Interviewer: Begin with the surface the binder covers. The target is a peptidase A2 domain-containing protein from Halanaerobiaceae, possibly just one domain of it, and the binder is a 64-residue minibinder.

The target sequence is MTFKIQIKDNLPFVQMKVQYKDKEKMLKNVLVDTGSASSILKGELVREIGIKPEPEDILGSVRGVGGSEFVYIKRVDLLSIGDIIVDDFKIDVGEMDYGFDIDAIIGMDFLQKTGAIIDLHNCSISR

The starting binder is MTKAEKGLKKLRDFLEENKKVFEELGPNSKEYNKLKNEPIDFVKEAFGDIDDDDIDEVIYEVLQ

Co-folded model of the target and the binder:
């Protein structure tokens, strides 16, 4: 099945569902970024489904736009873009205060694990 | 270890792991201060009440 990529400011965005324990949230502005090694969720948005810093969480840093950023690492129960699905996925959670509307970045870790196919000509993503 | 001691150790480990990044950024940059301060907020939220003087000592020992 194919799912629509929305081009915003010349960048590819999708919608993605996140499930954590018994809660879920649909993230509307998820950047598809093959230039990022890892995927990251905006902490402010995922707080409503109970994703927050806890003692067992691993701390990290990621290098991105404007330099390095603090993150903590969570295991979410499910990520999905339509029928492109991954279970029990390690993902970074950070502030992501970049000055534009972005809810998450999906990087190479998700794309390679799911076998996603990005068709930029037709603005679609599939598996 | 106490809950506070575990939190301070986690902060220390983060600062040590990223020491070269802090050196590259320089102590006067906005990014240095953000990278230093965000893990403090994390530790306090995750581990609870930790003495600010103990936090300052860890930062001084690692980043000087």

Designer: That surface is mostly strands and loops. The target's strands present Leu59, Phe70 and Tyr72, beside a loop carrying Pro53, Glu54, Pro55 and Asp57. Its Arg47, Arg63 and Glu95 add charges, and the binder lays two helices across the area. The structures here are generated by a model, and every effect on binding is a prediction from them, not a measurement.

Interviewer: Each round is compared with the best design so far, which we'll call the reference. Does A46G cost us anything in binding to the target?

Designer: No, it gains predicted binding. The binder's Ala46, in the second helix, rests against the target's Glu54 and Pro55. Glycine only grazes those residues and Pro53, but the pose shifts, and the binder's Glu38 now lies against the target's Glu95. Removing a methyl group may let the helix settle differently, though the contacts don't clearly explain the gain. This becomes the reference.

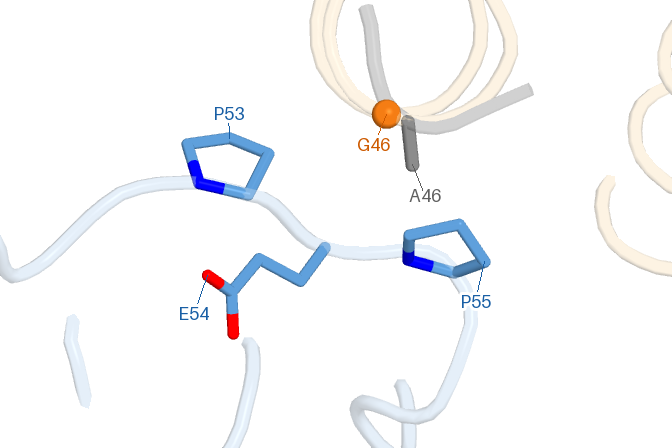
A46G beside the target's Pro53, Glu54 and Pro55, with the old side chain gray, the new one orange and target residues blue. Here and below, any dashes link polar atoms that lie close in one sampled model; the text goes by what most predictions agree on, which may be fewer bonds.

Interviewer: Do Y32W and E38S together sacrifice binding strength?

Designer: No, predicted strength improves. Both sit in the binder's second helix, where position 32 makes no steady target contact as tyrosine or tryptophan. Glu38 touches the target's Phe70 but also puts a negative charge next to its Glu95. Serine keeps the Phe70 contact without that charge, although the binder's Lys34 loses its salt bridge to Glu95. Relieving repulsion is a plausible reason, but the credit belongs to the pair. Both substitutions enter the reference.

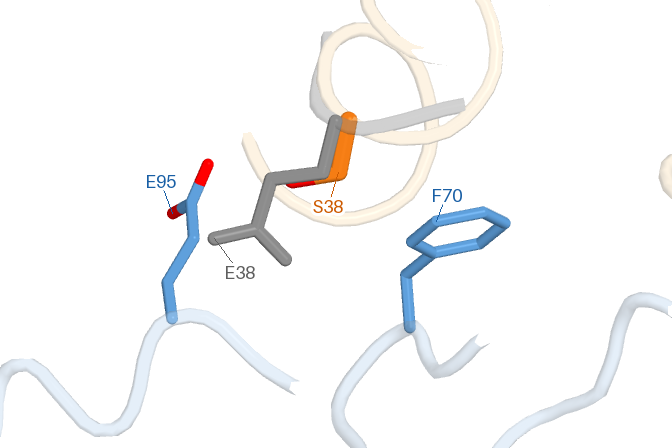
E38S with the target's Phe70 and Glu95.

Interviewer: Does S38K do anything to binding at all?

Designer: Yes, it greatly weakens it in the prediction. Like serine, lysine touches the target's Phe70, and it adds a salt bridge to Glu95. The binder's Asp41 also stops sitting near that like charge. Both changes look helpful, so the contacts don't explain the loss. Perhaps this spot suits a small, neutral side chain better than a long one of either charge. Ser38 stays.

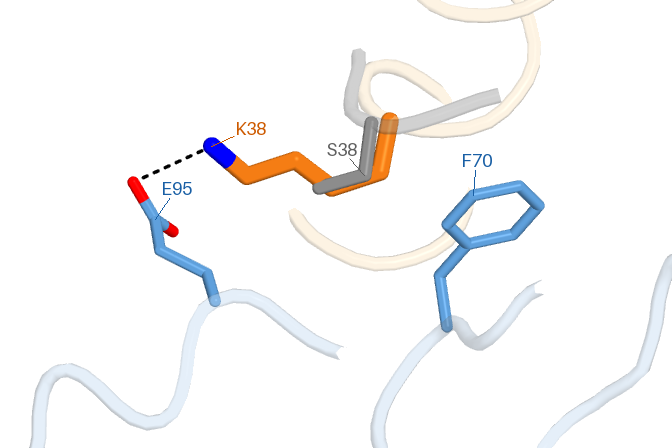
S38K with the target's Phe70 and Glu95.

Interviewer: What's the binding outcome of F14A with N18D?

Designer: A large predicted reduction. In the binder's first helix, Phe14 covers the target's Leu59, Gly60 and Phe70, and alanine no longer reaches Gly60. Asp18 keeps the hydrogen bond Asn18 makes to the target's Ser61 and also touches Phe70. The binder's Phe22, Lys34 and Leu35 find new contacts, while its Ser38 leaves Phe70 and its Phe42 leaves Asp57. Removing a ring may leave the hydrophobic patch poorly filled, but the new charge could also matter. Neither substitution is kept.

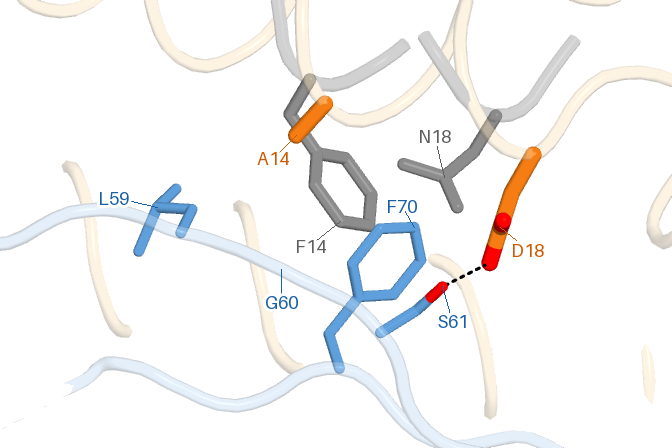
F14A and N18D with the target's Leu59, Gly60, Ser61 and Phe70.

Interviewer: Does pairing F14K with F47Y cost us binding?

Designer: Yes, much of the predicted binding is lost. The model can't place this variant reliably, so there are no new contacts to read. In the reference, the binder's Phe14 lies on the Leu59 and Phe70 patch, and its Phe47, in the second helix, meets the target's Pro55. Lysine would bring a charge to an oily surface, and tyrosine adds a hydroxyl that may need a partner. Either could be responsible, and both phenylalanines remain.

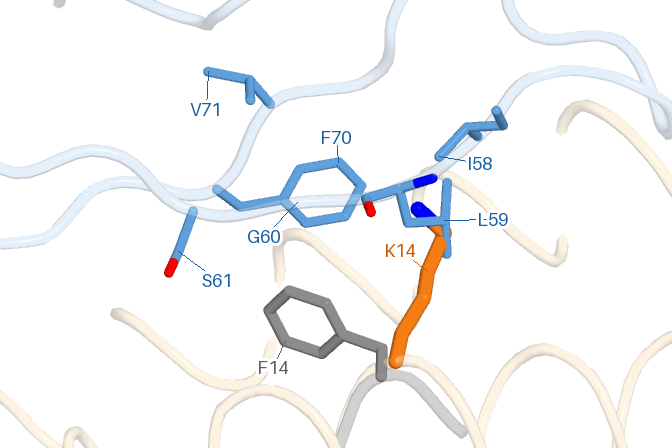
F14K, with the variant laid onto the earlier design's pose, near the target's Leu59, Gly60, Ser61 and Phe70.

Interviewer: Does E45M sacrifice binding strength?

Designer: Yes, some modelled strength is sacrificed. The binder's Glu45, in the second helix, forms a salt bridge with Arg47 on a target helix and leans on the target's Pro53. Methionine keeps the proline contact but can't pair with arginine. The missing charge probably contributes, and the reference keeps Glu45.

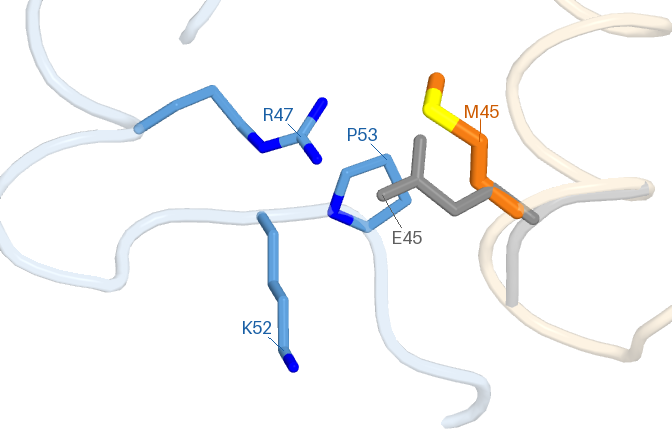
E45M with the target's Arg47, Lys52 and Pro53.

Interviewer: Does P39M do anything to binding?

Designer: Yes, it is predicted to weaken it sharply. The binder's Pro39 sits in the second helix against the target's Phe70, and with methionine no dependable arrangement of the complex emerges. Proline is compact and restricts the backbone, so it may help shape this stretch to fit the aromatic ring. Pro39 stays.

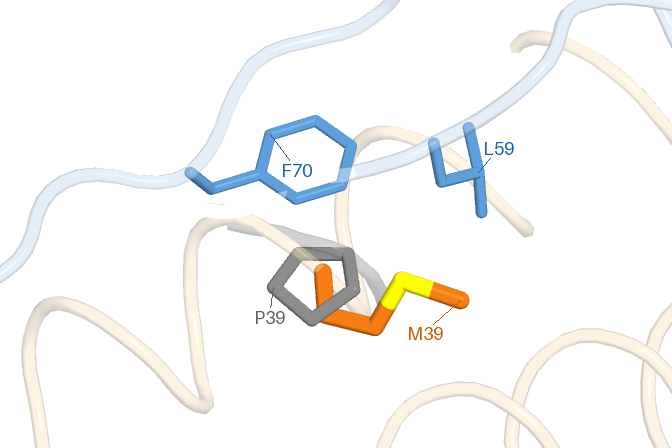
P39M with the target's Leu59 and Phe70.

Interviewer: What's the binding outcome of V21I with E45I?

Designer: No meaningful shift in the prediction. The binder's Val21, in the first helix, just brushes the target's Ser68, and isoleucine extends that faint contact to Ser61 and Arg63. Ile45 still meets the target's Pro53 but gives up the Arg47 salt bridge. So a design can hold level without that bridge. Isoleucine may fit better than methionine, or V21I may offset a loss, and this pair can't tell us which. The reference is unchanged.

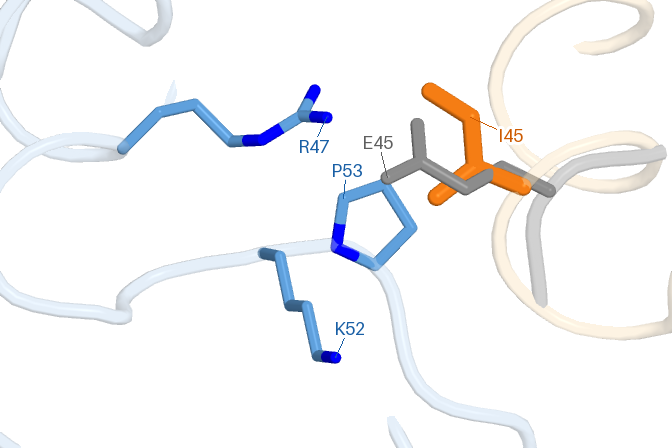
E45I with the target's Arg47, Lys52 and Pro53.

Interviewer: Does N18Q cost us anything?

Designer: Yes, the computed loss of binding is large. The binder's Asn18 hydrogen-bonds to Ser61 on a target strand, and glutamine does too, so the contacts alone don't account for it. Glutamine carries the same amide on a side chain one carbon longer, which may make the bond harder to form comfortably. We keep asparagine.

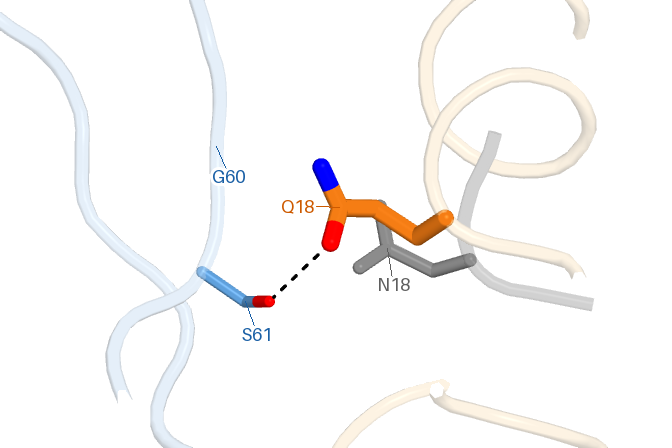
N18Q with the target's Gly60 and Ser61.

Interviewer: Does L35I sacrifice strength?

Designer: Yes, a great deal of predicted strength. In the reference, Leu35 in the binder's second helix lies against the target's Glu69 and Phe70. The isoleucine variant can't be positioned with confidence. The two residues are equally large, but isoleucine branches nearer the backbone, which could disturb the helix or its fit against the strand. Leu35 remains.

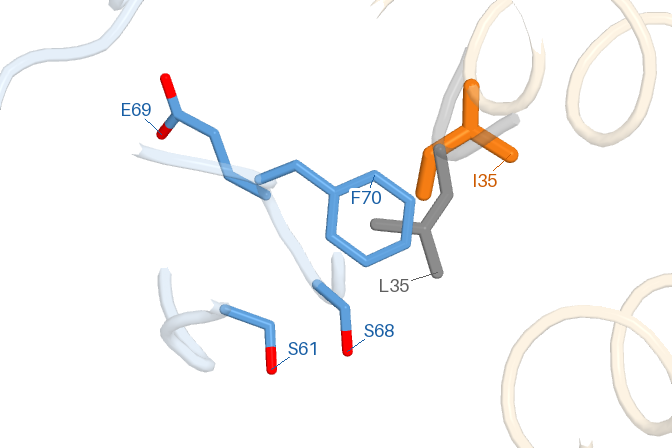
L35I with the target's Ser61, Ser68, Glu69 and Phe70.

Interviewer: Does E45F do anything to binding at all?

Designer: Yes, it weakens modelled binding severely. Phenylalanine keeps the contact with the target's Pro53 and loses the Arg47 salt bridge. The binder's Leu35 also comes off the target's Glu69, and its Asp41 is no longer near Glu95. Methionine and isoleucine lack the bridge too and fare less badly, so the bulky ring may be unsettling the helix as well. Glu45 stays.

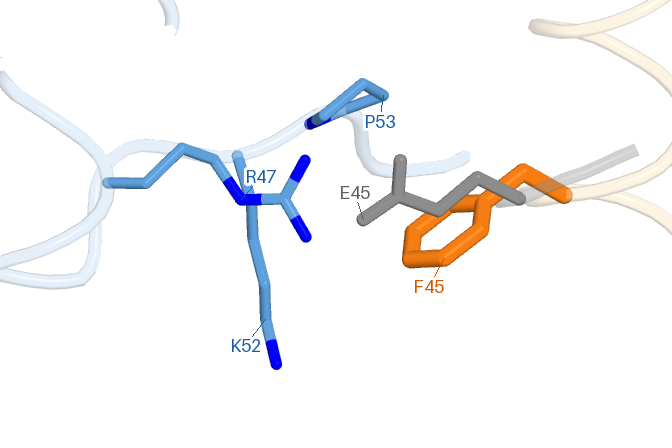
E45F with the target's Arg47, Lys52 and Pro53.

Interviewer: What's the binding outcome of G46A?

Designer: A predicted improvement. Where the binder's glycine only skims the target's Pro53, Glu54 and Pro55, alanine sits against all of them, and it generally suits a helix better. Yet this reverses the first round, which also improved the prediction. Y32W and E38S have come in since, so the preference may depend on them, or it may reflect variability in the predictions. Ala46 goes into the reference.

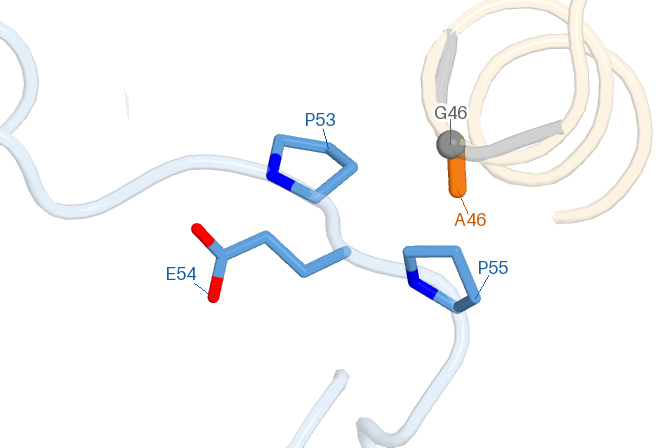
G46A with the target's Pro53, Glu54 and Pro55.

Interviewer: Does A46W cost us anything in binding?

Designer: Yes, predicted binding falls steeply. Tryptophan touches only the target's Pro53, abandoning alanine's contacts with Glu54 and Pro55. The binder's Glu45 loses its bridge to Arg47, its Phe42 leaves Asp57, and its Asp41 is no longer near Glu95. The ring is probably too big for a place where the helix runs close to the loop. Alanine stays.

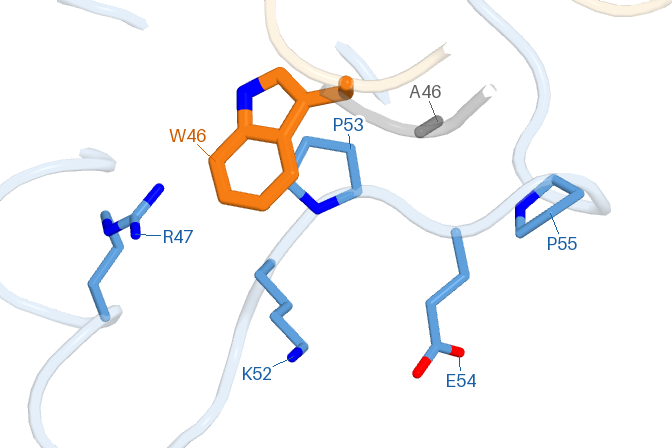
A46W with the target's Arg47, Lys52, Pro53, Glu54 and Pro55.

Interviewer: Do F14V and A46L sacrifice strength?

Designer: Yes, heavily, according to the model. Valine still touches the target's Leu59 and Phe70 but loses Gly60, while leucine meets the same loop residues as alanine. The binder's Asn18 and Phe22 gain contact with Phe70, as its Lys10 leaves Leu59 and its Phe42 leaves Asp57. One site may be underfilled and the other crowded, but their effects can't be separated. Neither substitution carries forward.

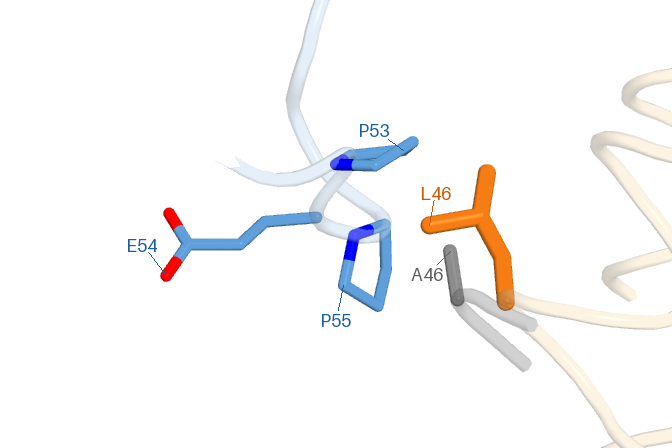
A46L with the target's Pro53, Glu54 and Pro55.

Interviewer: With Ala46 in the reference, does P39M do anything to binding?

Designer: Yes, it weakens predicted binding, though less drastically than before. This time the complex can be modelled, and methionine keeps proline's contact with the target's Phe70 while also reaching Leu59. However, the binder's Glu24, in the first helix, loses its salt bridge to the target's Arg63. That suggests a local gain in packing can upset the fit elsewhere. Pro39 is retained.

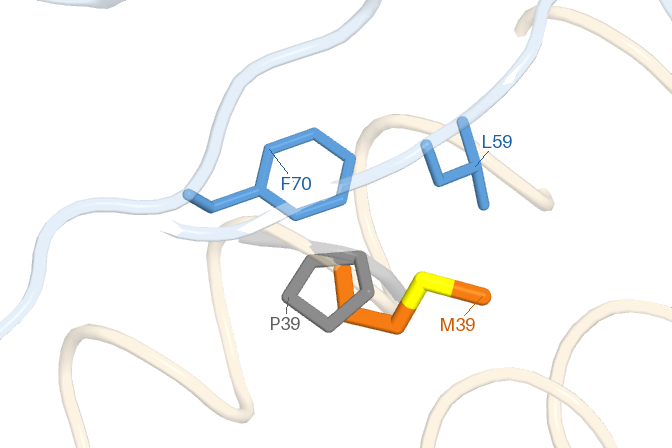
P39M with the target's Leu59 and Phe70.

Interviewer: What's the binding outcome of F42H?

Designer: The prediction is essentially unchanged. The binder's Phe42, in the second helix, nestles among the target's Pro53, Asp57, Leu59, Phe70 and Tyr72. Histidine keeps those contacts and adds a hydrogen bond to Asp57. That bond may just offset the cost of burying a more polar ring. The reference keeps phenylalanine.

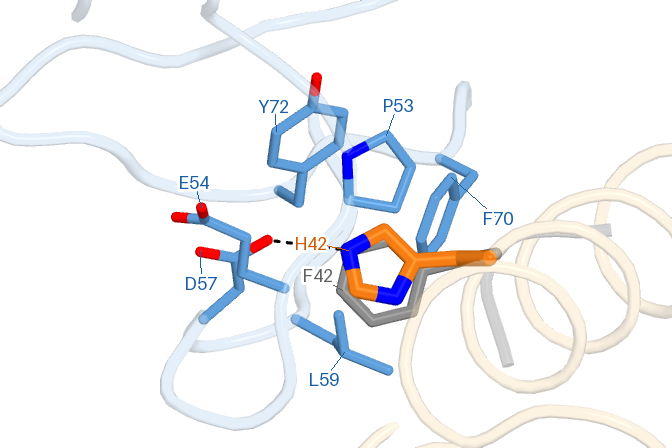
F42H with the target's Pro53, Asp57, Leu59, Phe70 and Tyr72.

Interviewer: Which design comes out best overall?

Designer: The one from the twelfth round. With position 46 back at alanine, it differs from the start only by Y32W and E38S. Its predicted binding is far better, and its interface is modelled with confidence.

Its sequence is MTKAEKGLKKLRDFLEENKKVFEELGPNSKEWNKLKNSPIDFVKEAFGDIDDDDIDEVIYEVLQ

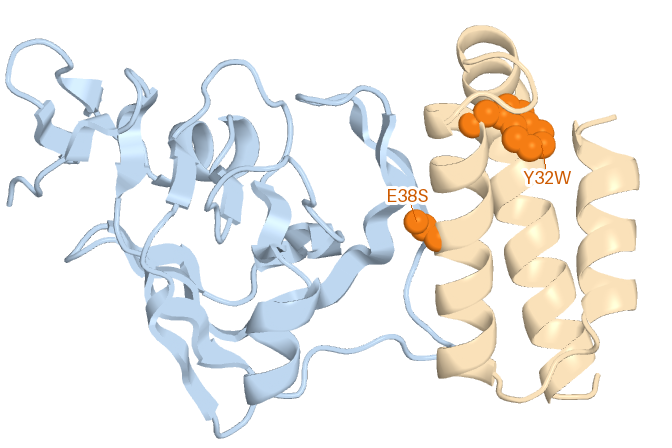
The whole final complex, with the target pale blue, the binder pale orange and the side chains that differ from the start as orange spheres.

Interviewer: So what does this target want from a binder?

Designer: The predictions favor close packing over the target's Leu59 and Phe70 by the binder's Phe14, Leu35, Pro39 and Phe42. They prefer leucine to isoleucine at 35 and proline to methionine at 39, while histidine does about as well as phenylalanine at 42. Every design replacing Phe14 fares far worse, though each has a second substitution. Against the target's proline-bearing loop, they favor a small residue at binder position 46, with Phe47 alongside.

Around that core, the best design has Lys10 hydrogen-bonded to the target's backbone at Pro55 and Asp57, Asn18 to Ser61, and Glu24 and Glu45 paired with the target's Arg63 and Arg47. Near the target's Glu95, the predictions favor small, neutral Ser38, which arrives together with Trp32. They argue against lysine at 38, glutamine at 18, methionine or phenylalanine at 45, and bulk at 46. An added salt bridge or hydrogen bond is no guarantee of better predicted binding here, and side-chain size and shape seem to matter at least as much.